# Swapping residues on a minibinder for a Bacillales peroxiredoxin

The binder covers a surface of helices and loops on a thioredoxin-dependent peroxiredoxin from Bacillales, where hydrophobic side chains and exposed backbone lie among charged residues.

Target sequence: MNSLNDQLAAVTADFVKAAPQEILEVFARAADALVNLAPEGLQIGAKAPDFVLLNPSGNEVRLYEELKKGPVILVFYRGAWCPYCNLTLAAYQHALGDIHATGAQLVAVSPQTPDASLTMQEKHDLQFHVLSDKGNVTADAYKLTFSLQKELIDVHRKLGIELSLFNGDEAWRLPVPATFVVSQERVVTYAYVNTDHTHRTDPRDVLEHLKSK

Starting minibinder, with 66 residues and two helices: KKIKKLKNLIEYFGKQLLEKIESALIEIKRLKRQGKLTKKSKKKILKPVIVAFTGYYKTIKDFIKK

The predicted pose of the binder on its target:
Amino acid sequence: MNSLNDQLAAVTADFVKAAPQEILEVFARAADALVNLAPEGLQIGAKAPDFVLLNPSGNEVRLYEELKKGPVILVFYRGAWCPYCNLTLAAYQHALGDIHATGAQLVAVSPQTPDASLTMQEKHDLQFHVLSDKGNVTADAYKLTFSLQKELIDVHRKLGIELSLFNGDEAWRLPVPATFVVSQERVVTYAYVNTDHTHRTDPRDVLEHLKSK
Amino acid sequence: KKIKKLKNLIEYFGKQLLEKIESALIEIKRLKRQGKLTKKSKKKILKPVIVAFTGYYKTIKDFIKK
Repeated sequence: MNSLNDQLAAVTADFVKAAPQEILEVFARAADALVNLAPEGLQIGAKAPDFVLLNPSGNEVRLYEELKKGPVILVFYRGAWCPYCNLTLAAYQHALGDIHATGAQLVAVSPQTPDASLTMQEKHDLQFHVLSDKGNVTADAYKLTFSLQKELIDVHRKLGIELSLFNGDEAWRLPVPATFVVSQERVVTYAYVNTDHTHRTDPRDVLEHLKSK
Repeated sequence: KKIKKLKNLIEYFGKQLLEKIESALIEIKRLKRQGKLTKKSKKKILKPVIVAFTGYYKTIKDFIKK
């Protein structure tokens, strides 16, 4: 079975092989711009902001209440429309038993509506919290958000993605994908923030961190 | 060269469209099970599929014209 990194690389290879050159050039320009102006995310040692977000059933989930049960792995992702996000959440589901064995809980957060979050949950039979961060309020507090440039918006539409159908607003704002571990003392102990949306944290790296404490 | 790139593009979009159709079917089955499937809700669920197809069509059309 291929690693998450191998699966992510295969998605990129398929896209590069298929996409018209002018579309690849837009992504290249957007990547360059984001490197210089990208949000850095919360640093290791920072106090993790609390949040209350809705799960797909419309029930509230509060970070600081979940922390009473153990450390929390926070995965900020872009949406069900993103193939990298689908692979990542599926990999975390596969590792979920091992995650729970460390005493940790897993929480995934995106700007999607509860209906779109529910579809993601059902598609992969996800057994962890899949929360809706309407308006990117939590992602803003974790210093992860950016606005898409017009030419990048246009390319997303060419690729069949109308973001408002997933997020319920016209903002075209997304979190940089990120993985944090938050201790029961409400402190960030692990942080992976990558402006390149084609890379994600392998659950095995997070498990290694949790086991090494 | 361009014909091979066009084949790759069509195959890529075909896979993406099938994924979107599968997601729509999951949601339709859920609403049907709950007794909440209506003409209006079905149209809403299918909107992302239609929008994706439109975007793919325009992208292929523009590629051919170059």

All structures and outcomes here are computed predictions, and none comes from an assay. Each variant is made from the baseline, the best design so far, and compared with it.

## K66Q

K66Q leaves predicted binding about the same. The binder's terminal lysine forms a salt bridge with target E22, and glutamine substitutes a hydrogen bond, so the charge appears dispensable.

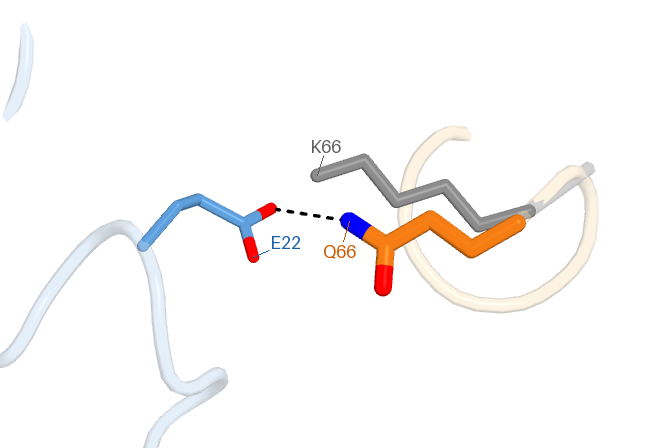
K66Q beside target E22, with the old side chain gray, the new one orange and the target residue blue. The close-ups each come from a single predicted structure, whose polar contacts are dashed; some don't hold up in repeat predictions, and the text doesn't count them.

## A52V

A52V ranks far lower. The helix 2 alanine rests against target G160, and with valine the binder cannot be placed reliably. Glycine allows a very close approach, which probably leaves no room for a branched side chain.

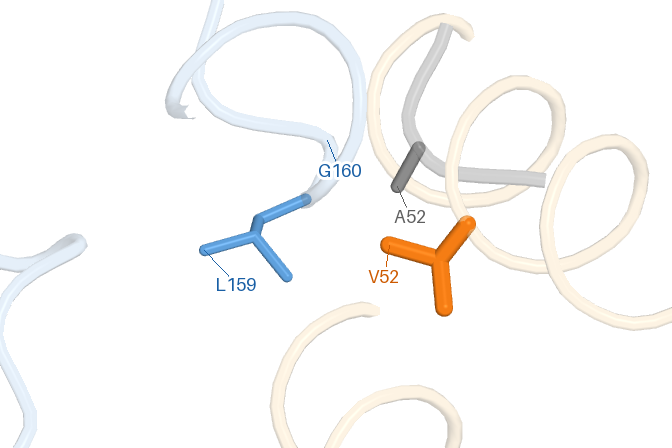
A52V with target L159 and G160.

## N8Y

With N8Y, the ranking hardly moves. Both side chains lie against target K17 and A18 from helix 1, and the ring finds no new partner.

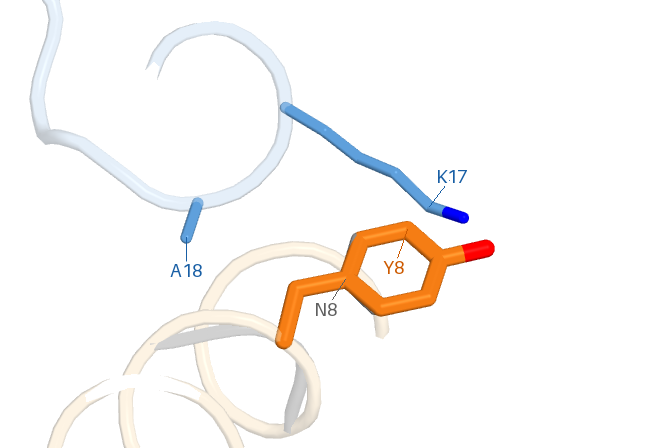
N8Y with target K17 and A18.

## R30W

R30W makes little difference to the modelled interaction. Tryptophan gives up this helix 1 arginine's salt bridge to target E122 but still covers L118 and E122, suggesting that bulk can serve here without charge.

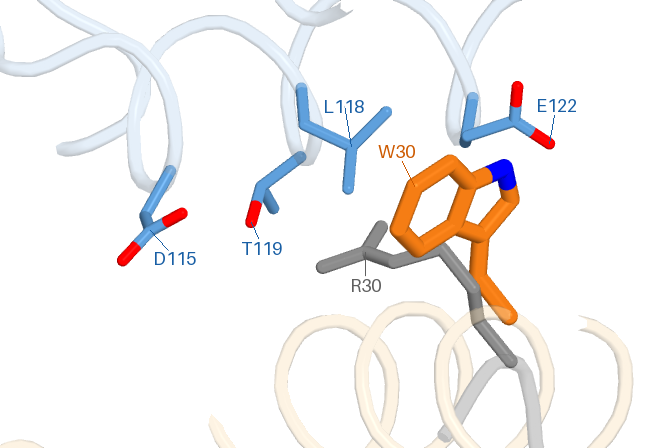
R30W with target D115, L118, T119 and E122.

## K66N

K66N ranks level with the baseline. Asparagine loses the link to target E22 and makes no lasting contact, so the binder's end seems to contribute little.

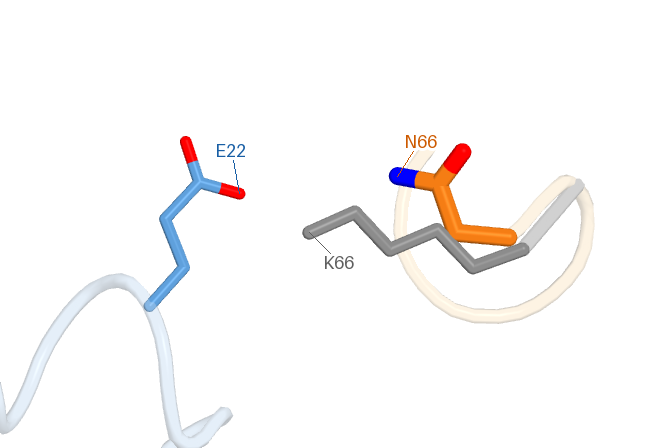
K66N with target E22.

## Y56H

Y56H is predicted to boost binding and becomes the baseline. The helix 2 tyrosine leans on target L159 and G160, whereas histidine keeps the L159 contact and hydrogen-bonds to its backbone. The shorter ring may position a polar group better. Elsewhere, binder K15 and R33 gain salt bridges to target D14 and E122, respectively.

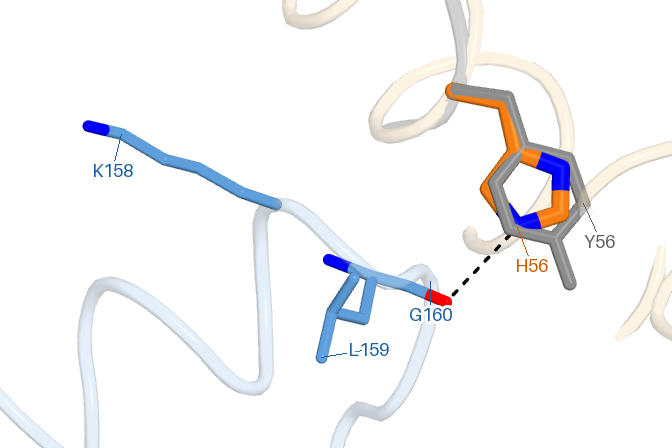
Y56H with target K158, L159 and G160.

## L9V

Predicted binding is much weaker with L9V. Leucine on helix 1 sits against target P20, while the shorter valine only grazes A18 and P20. Binder K5 also loses its packing against target K17 and A18, and binder K15 its salt bridge. Leucine's fit probably helps seat this end of the helix.

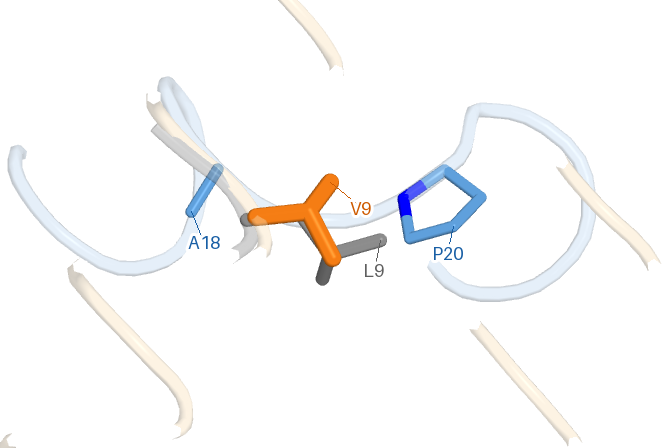
L9V with target A18 and P20.

## S23E

S23E ranks about the same and is not kept. The helix 1 serine brushes target T119 and K123, while glutamate packs against both and forms a salt bridge with K123. Binder K15 loses its bridge to target D14, so either the changes offset each other or neither matters much.

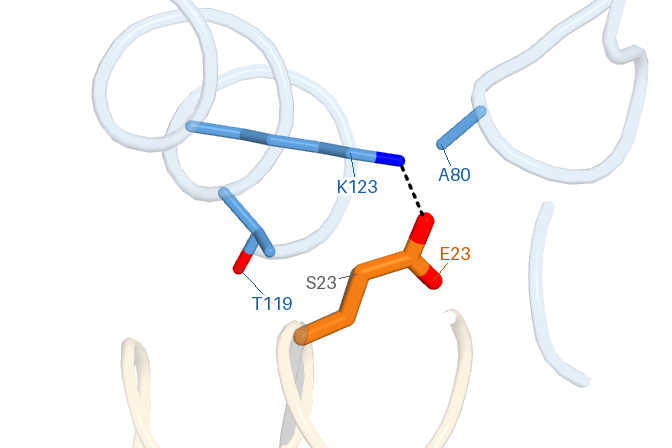
S23E with target A80, T119 and K123.

## K5V

The modelled interaction gets weaker with K5V. This helix 1 lysine lies along target K17, A18 and A19 and hydrogen-bonds to the backbone of V16, K17 and A19. Valine's side chain cannot donate such bonds and scarcely reaches A18, which likely explains the drop. Binder K15's salt bridge also disappears.

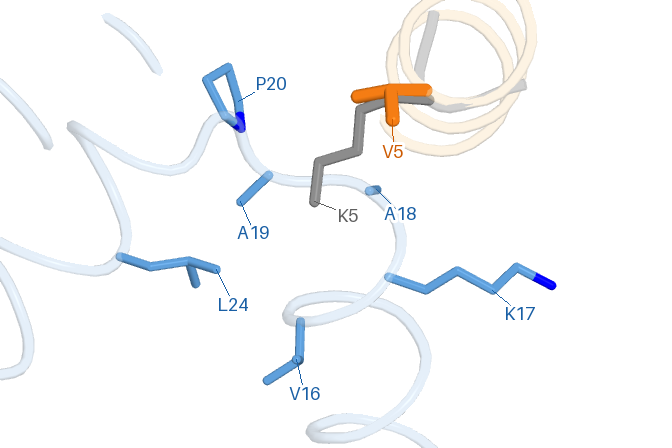
K5V with target V16 through P20 and L24.

## Y12Q/E19A/K20E

Y12Q/E19A/K20E ranks far lower, and no dependable bound arrangement emerges. In the baseline's helix 1, Y12 covers target D14, F15 and A18, binder E19 pairs with target K123, and binder K20 skims target G160, I161 and F166. Lost aromatic packing, a lost salt bridge or the reversed charge could each be responsible.

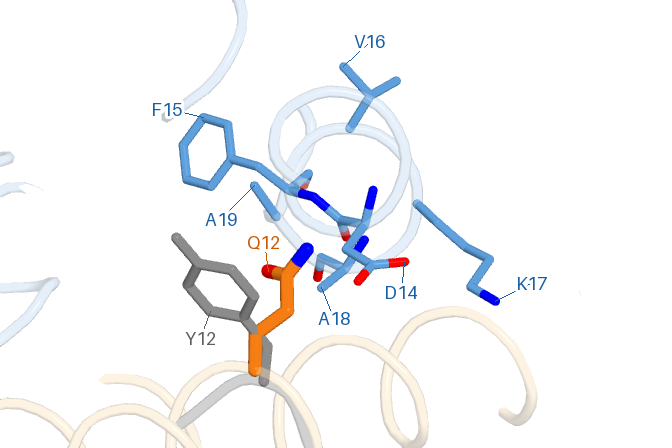
Y12Q with target D14 through A19, the variant laid onto the earlier design's pose.

## L9H

L9H is predicted to diminish binding sharply. Histidine trades leucine's contact with target P20 for a hydrogen bond to the A18 backbone. Binder F13 and V51 gain packing, but binder K5 and N8 stop packing against target A18, and binder K15's bridge goes. As with valine, losing the snug contact with P20 seems costly.

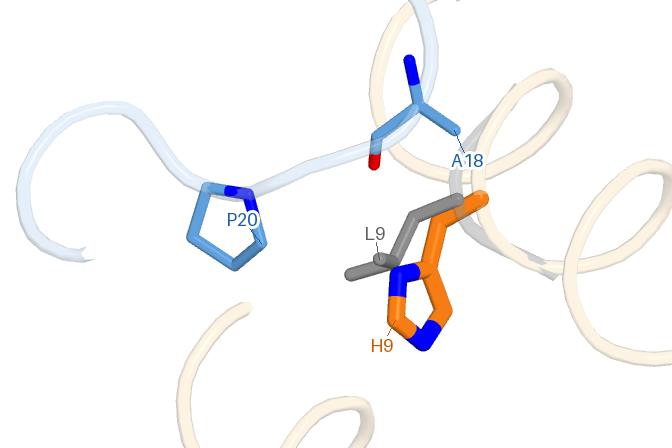
L9H with target A18 and P20.

## K20R

The K20R variant is predicted to bind more tightly and is carried forward. Where the helix 1 lysine only skirts target G160, I161 and F166, arginine hydrogen-bonds to the G160 backbone and rests on F166. Its longer reach and flat guanidinium group plausibly allow both.

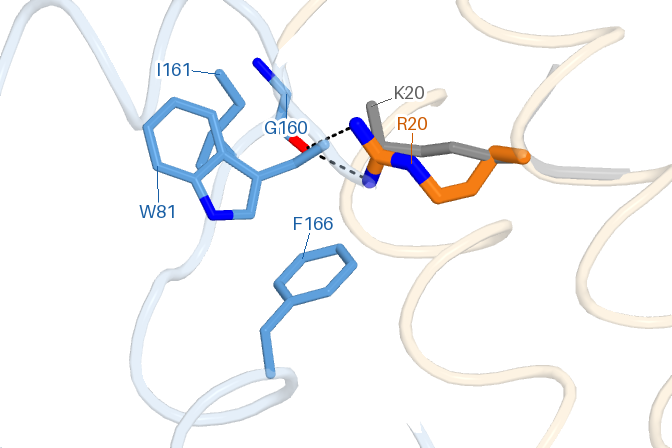
K20R with target W81, G160, I161 and F166.

## K65R

K65R leaves the ranking essentially unchanged. At this end of helix 2, neither side chain touches the target consistently.

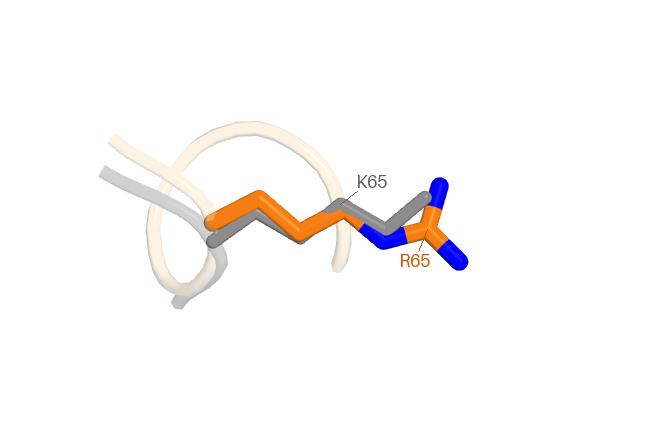
K65R, with no target residue close enough to draw.

## R30N

R30N ranks lower. Arginine lies against target L118 and E122, with a salt bridge to E122 and a hydrogen bond to T119, while asparagine retains only the E122 packing. Since tryptophan is tolerated on the earlier baseline, lost reach toward L118 is a likelier cause than lost charge alone.

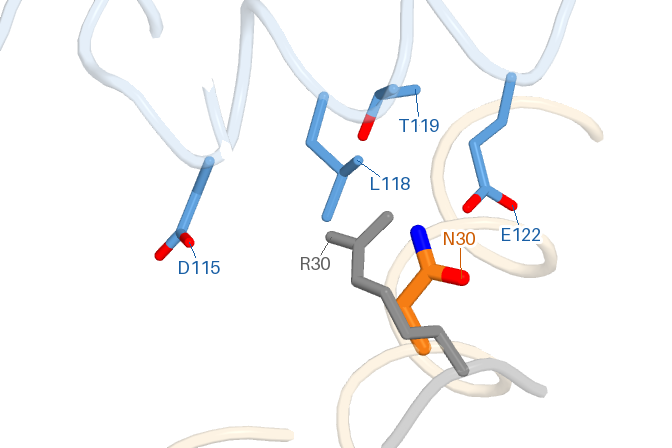
R30N with target D115, L118, T119 and E122.

## N8E/F13Q/E19Q

N8E/F13Q/E19Q is predicted to bind far more weakly, and its placement on the target is uncertain. Beforehand, binder N8 touches target K17 and A18, binder F13 meets target L159, and binder E19 pairs with target K123. Making a hydrophobic contact polar or neutralizing a salt bridge could hurt, but this variant cannot separate its helix 1 swaps.

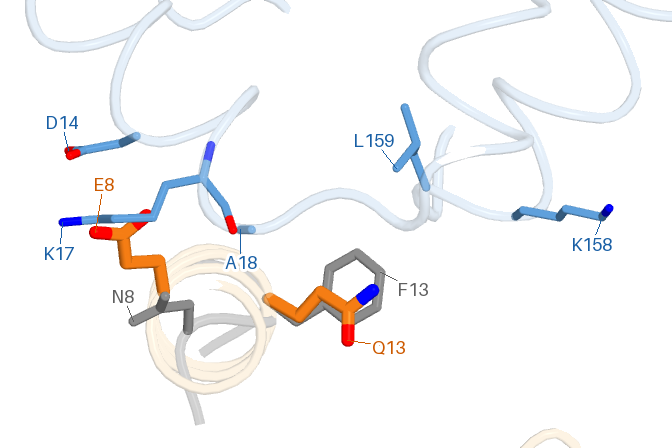
F13Q and N8E with target D14, K17, A18, K158 and L159, the variant laid onto the earlier design's pose.

## K42L

Predicted binding holds steady with K42L. Neither residue at this helix 2 position keeps contact with the target, so the added hydrophobic surface apparently goes unused.

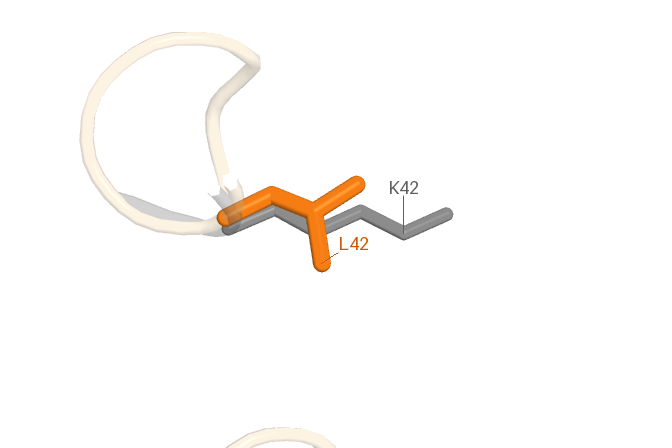
K42L, with no target residue near enough to show.

## S23E/L31Y/G55A

S23E/L31Y/G55A ranks higher and becomes the baseline. Binder E23 again replaces serine's glancing touch with packing against target T119 and K123 and a salt bridge to K123. Further along helix 1, Y31 rests on and hydrogen-bonds to target D115, where leucine has no stable contact. On helix 2, A55 remains marginal, brushing target G160 as well as R157 and K158.

The neighbours shift too. Binder R20 leaves target G160 and F166 for the A80 backbone, near the like-charged K123. Binder E22 gains packing against target K123, while binder R30 stops packing against target E122. S23E alone is neutral on an earlier baseline, and no single swap can be credited here.

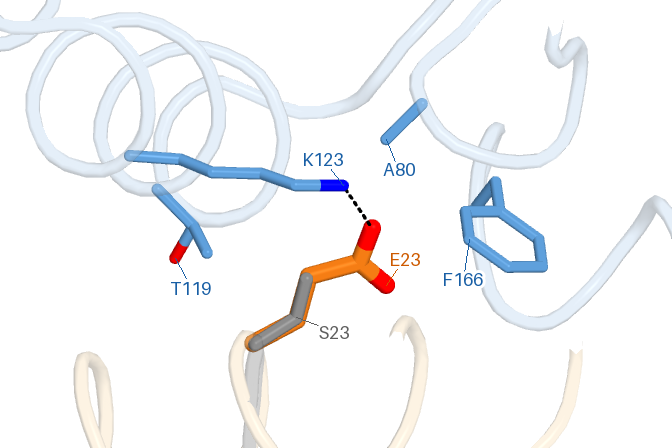
S23E with target A80, T119, K123 and F166.

## The design with K20R/S23E/L31Y/G55A/Y56H

The best design overall carries these five swaps, ranks far higher than the start and has a confidently predicted interface.

Its sequence: KKIKKLKNLIEYFGKQLLERIEEALIEIKRYKRQGKLTKKSKKKILKPVIVAFTAHYKTIKDFIKK

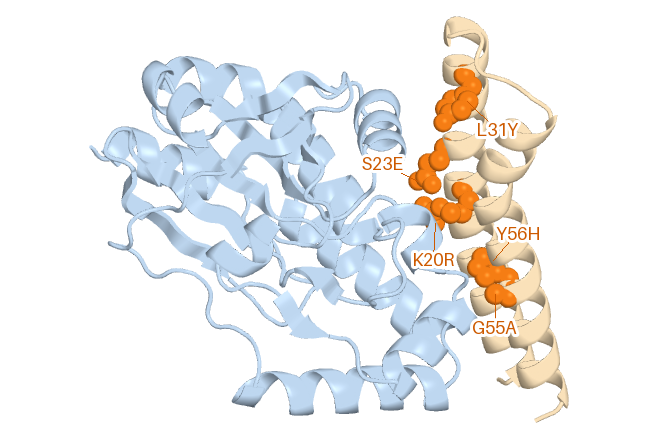
The whole final complex, with the target pale blue, the binder pale orange and side chains that differ from the start as orange spheres.

## What this target wants from a binder

Around target V16 to P20, the predictions favor lysine at binder position 5 to hydrogen-bond with the backbone, and leucine at 9 to fit against the proline. Near target L159 and G160, they favor a small alanine at binder position 52 and histidine at 56. Arginine at binder position 20 also reaches target backbone, although its partner varies.

Along target D115 to K123, the predictions favor a long or bulky side chain at binder position 30. Binder E23 and Y31 also meet this stretch, and are favored as a set with A55. Binder Y12, F13 and E19 look worth keeping, though the evidence comes only from combined swaps.

The swaps to avoid, going by the predictions, are valine at binder positions 5, 9 or 52, histidine at 9 and asparagine at 30. Positions 42, 65 and 66 appear tolerant, and an added salt bridge or hydrogen bond does not by itself ensure stronger predicted binding.